# Mutational analysis of a minibinder against FliW

The target was the flagellar assembly factor FliW from *Paenibacillus*.

Target sequence: MRIETSSWGNLEITEEQIYHFNKGLPGFDEETEFALISLQEGTFSYMQSLKEPALAFLLTEPFDYYSDYEFELSPSDMEELEIKEQVLVRCIITLKESIEESTINLLAPVILNPEKQLGKQVVLHNTSYQTRHPLWIEELQEKEPSGKEGE

Starting binder sequence: QRRFRAGESVRIDAGTVYAEREDDEVDEDSEEAYERVMRAYRRIKKDGDKESALEKIRALFKLARQAPLSRRQLRRVQLKLIQLQMALLRQ

All structures and binding outcomes described here were computed, not measured.

## The N-terminal loop and helix 3

Round 1 introduced F4V/D13T/E28D/L79E into the starting binder, which served as the baseline, and computed binding fell sharply. No reliable complex was predicted. Binder F4 had rested against target M78, I83, K84 and E85, and binder L79 against the hydrophobic target residues F44, L95, I99 and L135. A carboxylate in that second patch was plausibly costly, although its effect was not isolated.

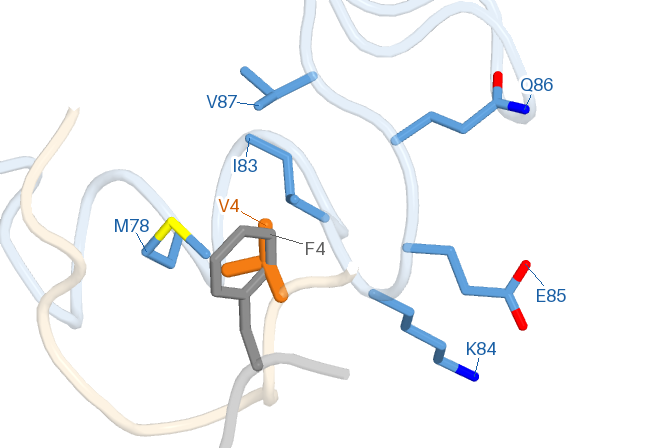
F4V near target M78, I83, K84 and E85, with the old side chain in gray, the new one in orange and target residues in blue. In every panel, a dashed line is a polar contact in that particular model; the text goes by what most predictions agree on, which may be fewer bonds.

In round 2, Q1I/K62F/Q78N/L79F was disfavored by the calculation. Again the binder could not be placed with confidence. In the baseline, Q78 and L79 of helix 3 both met target F44, whereas binder Q1 and K62 made little or no contact. Shortening one helix 3 side chain and enlarging its neighbor may have spoiled the fit.

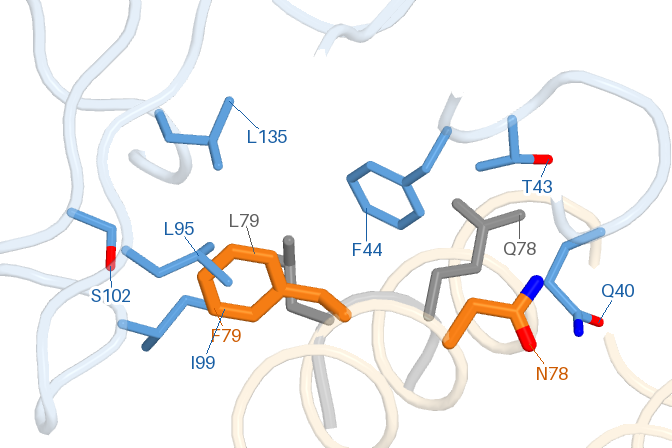
Q78N and L79F beside target F44, L95, I99 and L135.

Round 3, Y18F/R21K/R65W/R72K, left computed binding essentially unchanged. Binder K21 preserved the salt bridge to target D64, and K72 exchanged packing against target W136 for a salt bridge with E138. Binder position 18 moved from target E61 to Q86 and the V87 backbone, while W65 lay against target Q40. These exchanges brought no net advantage and were not kept.

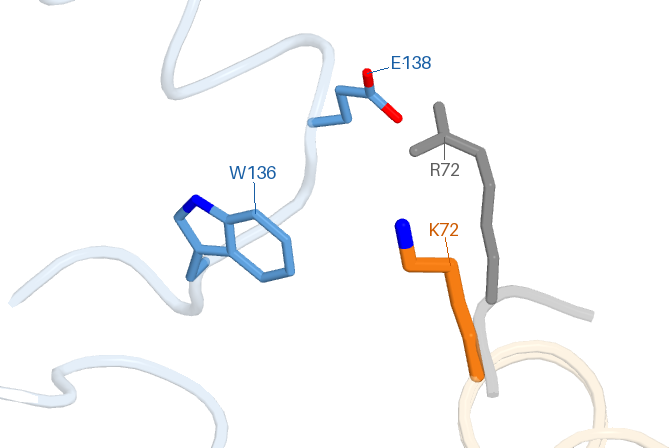
R72K near target W136 and E138, with the old binder superimposed on the new pose.

For E8R/V26A/R76V/L79V in round 4, the predicted effect was neutral, and the baseline stood. Binder V76 lost the salt bridge to target E100 but stayed against W136, and the smaller V79 met target Y65 and I99. The binder shifted, loosening the contacts of its F4 while its G15 gained a backbone hydrogen bond to target L73. Gains and losses may have offset each other.

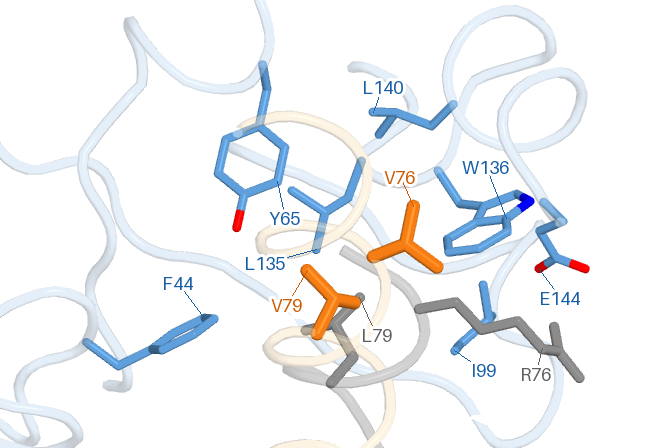
R76V and L79V with target F44, Y65, I99 and W136.

Round 5 tested F4R/Q83K/L89F/R90H, which by the model was about as likely to bind as the baseline and was not retained. Binder R4 only grazed target M78, giving up the contacts of the phenylalanine. On helix 3, K83 kept a hydrogen bond to the target E97 backbone, and F89 spread over target residues S6 to G9. F4 was thus replaceable in this combination.

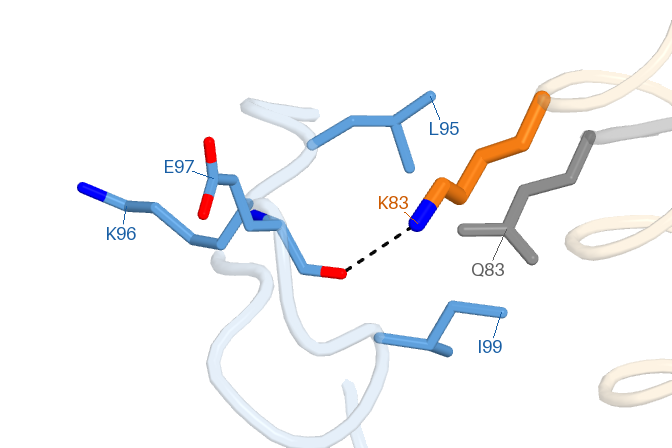
Q83K next to target L95, K96, E97 and I99.

## The middle of helix 3

In round 6, the single mutation R76N raised computed binding greatly and became the new baseline. The asparagine gave up the salt bridge to target E100 and remained against W136. Binder L79 exchanged target L95 for Y65, binder K80 moved from target I99 to W136, and binder Q85 gained a hydrogen bond to target Q40. A short, neutral side chain may have let the helix settle more favorably, outweighing the lost ion pair.

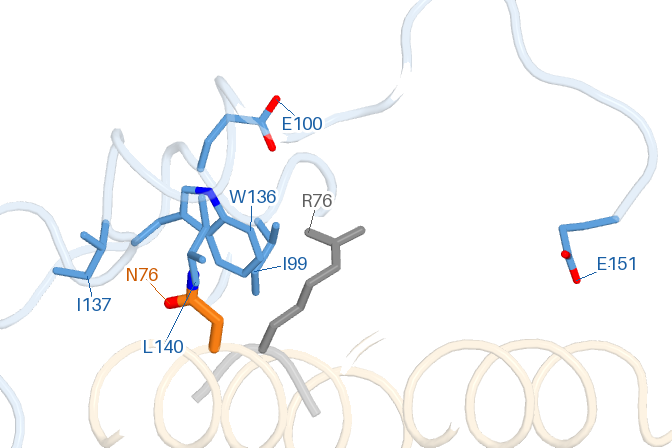
R76N among target I99, E100, W136 and L140.

Round 7 added Y18L/R39F/L79M/Q83N to this baseline, with a strongly negative predicted effect. Binder M79 reached target W136 but no longer met I99. The shorter N83 lost the hydrogen bonds to the backbone of target K96 and E97, along with its own packing against I99, and binder L18 could not hydrogen bond to target D64 as the tyrosine had. Any of these losses could have contributed.

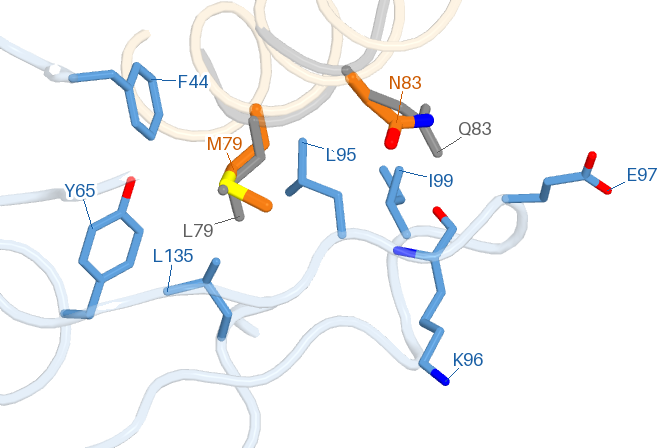
L79M and Q83N with target F44, Y65, K96, E97 and I99.

L79R alone, in round 8, made the design far less likely to bind, by the model. No dependable pose emerged. The leucine had been seated among target F44, Y65, I99 and L135, where a long, charged side chain would probably shed water without finding a compensating partner. Here the loss could be assigned to position 79 itself.

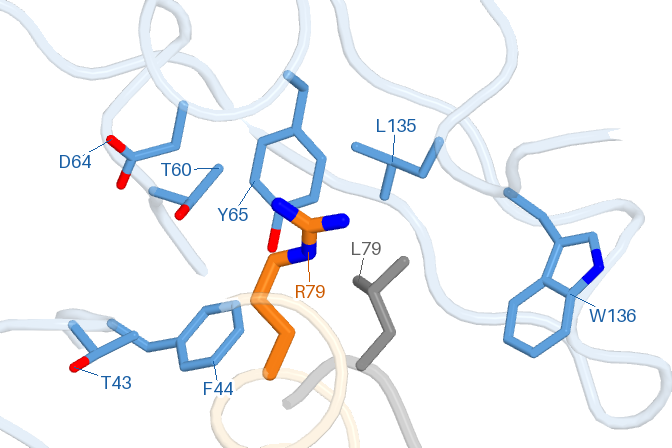
L79R near target F44, Y65 and L135, with the variant superimposed on the earlier pose.

Round 9 combined R42K/I57S/R75Y/L79F and was strongly disfavored by the calculation. With no convincing complex, only the former contacts offered clues. Binder R75 had lain against target D64 and Y65 and hydrogen bonded to the D64 backbone, an arrangement that tyrosine might not reproduce. L79F accompanied an uncertain pose in round 2 as well, suggesting that the ring fitted poorly despite being hydrophobic.

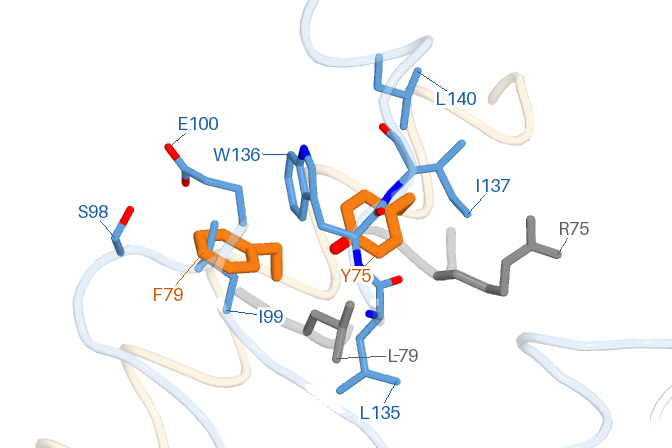
R75Y and L79F near target I99, L135 and W136, with the variant overlaid on the earlier pose.

## Position 85 and the neighboring helices

In round 10, Q85H made no appreciable difference to computed binding. Near the end of helix 3, the histidine replaced a hydrogen bond to target Q40 with one to Y46 and lay against L39 and Y46. Binder I82 and L89 also gained contact with target Y46. The two arrangements appeared equivalent, and the baseline kept its glutamine.

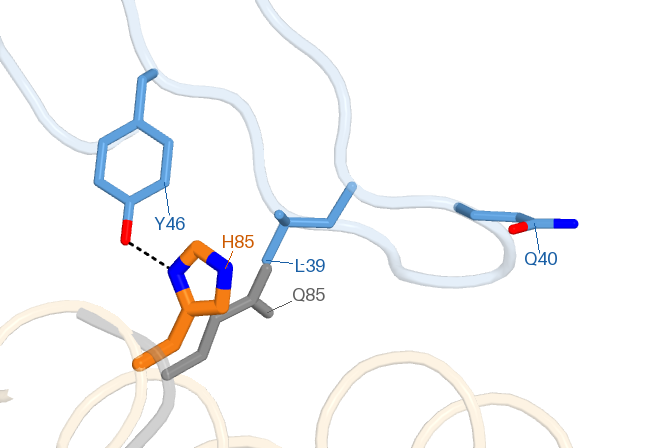
Q85H beside target L39, Q40 and Y46.

The predicted effect of R42N in round 11 was neutral, and it was not carried forward. Neither side chain at this helix 1 position made a persistent contact with the target, consistent with the result. Elsewhere, binder R72 lost contact with target L140 at no evident cost.

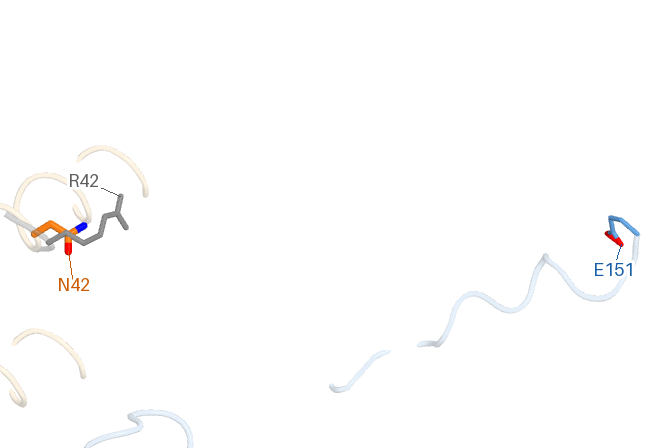
R42N shown with target E151.

With R3G/R65L/N76D/Q85N in round 12, computed binding went down. Removing binder R3 and R65 eliminated salt bridges to target E85 and E41, respectively. Binder D76 no longer met target W136, and N85 lacked the hydrogen bond to target Q40. The set also made the binder more negative, probably a poor match for this acidic target, but no single cause could be identified.

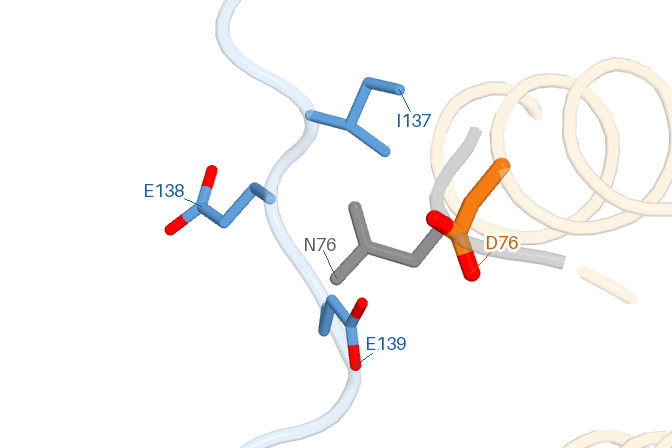
N76D near target I137, E138 and E139, with the old binder overlaid on the new pose.

Round 13, R58A, was neither favored nor disfavored by the calculation, leaving the baseline in place. This helix 2 arginine had only brushed target Q40, and the alanine made no lasting contact. The hydrogen bond from binder Q85 to target Q40 also disappeared, suggesting, as in round 10, that it mattered little.

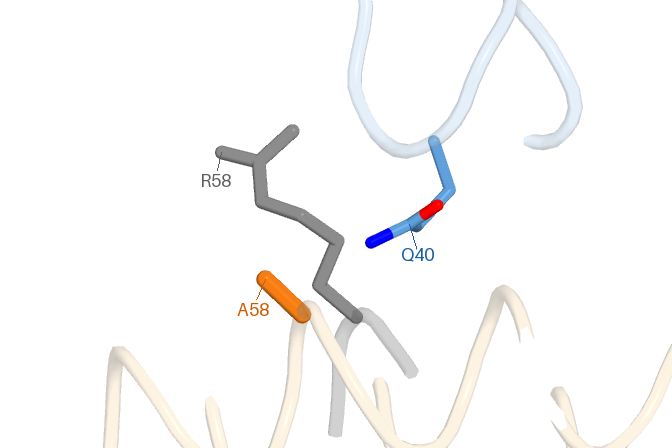
R58A shown with target Q40.

Round 14 introduced R42Y/F61A/Q83H/Q85H; the predicted effect was positive, and all four mutations entered the baseline. Binder Y42 reached the target's C-terminal tail, hydrogen bonding to E142 and resting against P145. Binder H83 preserved the hydrogen bonds to the target K96 and E97 backbone and contacted L95 as well as I99, while H85 met target W8. The smaller A61 lost target F44, which binder R75 now touched. The added ring contacts may explain the gain, but only Q85H had been tested alone, and it had been neutral.

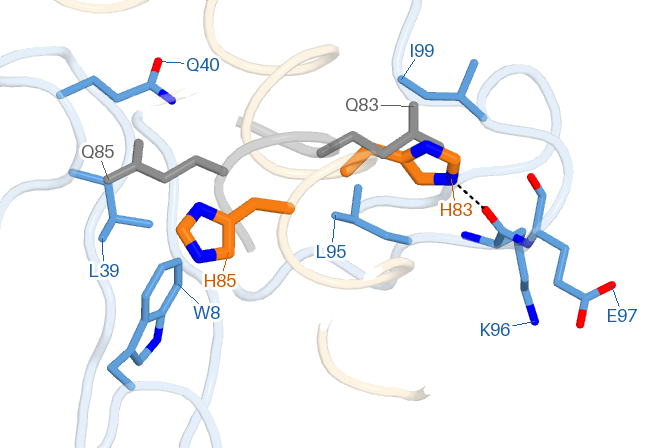
Q83H and Q85H with target W8, Q40, L95, K96, E97 and I99.

## The strand, its adjoining loop and helix 1

In round 15, R2Q/V10L/R71F/K80G lowered computed binding steeply. In the binder's strand, L10 retained the backbone pairing with target L73 and the contact with M78, while F71 on helix 3 gained a contact with target D64. K80G removed a salt bridge to target E142. Because glycine also tends to destabilize helices, this mutation beside binder L79 was a plausible but unproven cause.

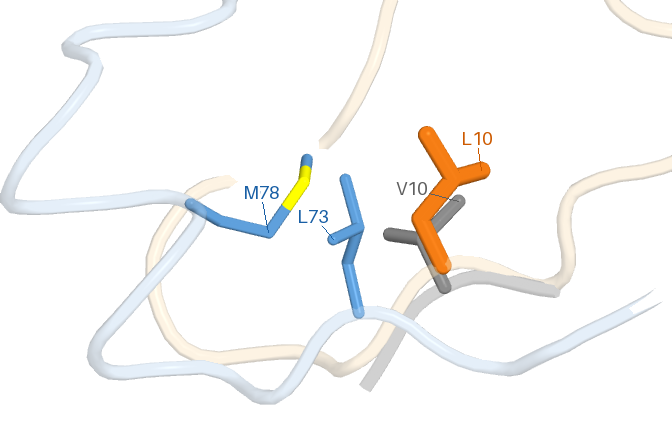
V10L next to target L73 and M78.

V17L, in round 16, left the design less likely to bind, by the model. The valine in this binder loop had nestled against target F63 and V89, whereas the leucine lay against target W8 in an altered pose. Binder R65 lost its salt bridge to target E41, and R75 left target F44. The original site may have suited the compact, β-branched valine better than a longer side chain.

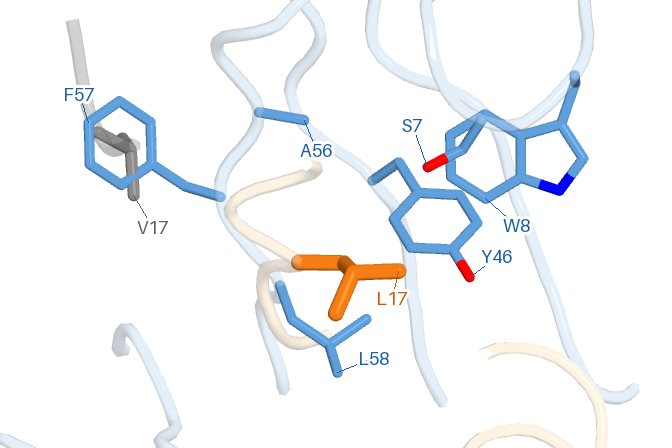
V17L near target W8, Y46 and L58, with the old binder superimposed on the new pose.

Round 17 tested E31R, and the predicted effect was negative. Neither residue at this helix 1 position contacted the target consistently, yet the binder shifted, its R65 losing packing against target Q40 and E41 and its R75 against F44. The contacts at position 31 did not explain the result.

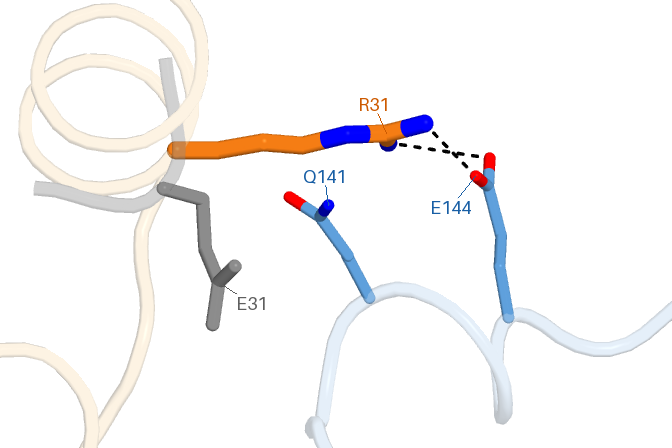
E31R near target Q141 and E144, with the old binder overlaid on the new pose.

## The interface as a whole

The best design was that of round 14, carrying R42Y/F61A/N76 in place of the original residues together with Q83H/Q85H; its N76 came from the R76N mutation of round 6. By the model it was far more likely to bind than the starting design, and its interface was predicted with confidence.

Final binder sequence: QRRFRAGESVRIDAGTVYAEREDDEVDEDSEEAYERVMRAYYRIKKDGDKESALEKIRALAKLARQAPLSRRQLRNVQLKLIHLHMALLRQ

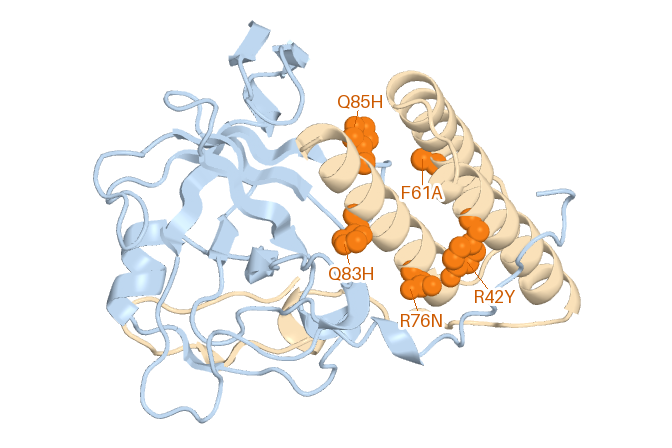
The final complex, with the target in pale blue, the binder in pale orange and side chains that differ from the start as orange spheres.

The predictions favored a binder that laid helix 3 across the target's hydrophobic surface around F44, L95 and I99. Leucine was preferred at binder position 79, with I82 and M86 extending the nonpolar face; valine was tolerated only in a combination that shifted the pose. Asparagine at 76 gave the clearest isolated gain. Position 83 appeared to need a hydrogen bond donor long enough to reach the target backbone at K96 or E97, as glutamine, lysine and histidine did. Basic binder residues at 65, 72 and 80 paired with target glutamates, R75 bonded to the target D64 backbone, and Y42 engaged the target's tail.

A second contact region paired the backbone of binder V10 and I12 with target L73 and F71, and favored valine over leucine at binder position 17. The calculations argued directly against L79R, V17L and E31R. On the weaker evidence of combined mutations, they also discouraged glutamate, phenylalanine or methionine at 79, aspartate at 76, glycine at 80 and asparagine at 83.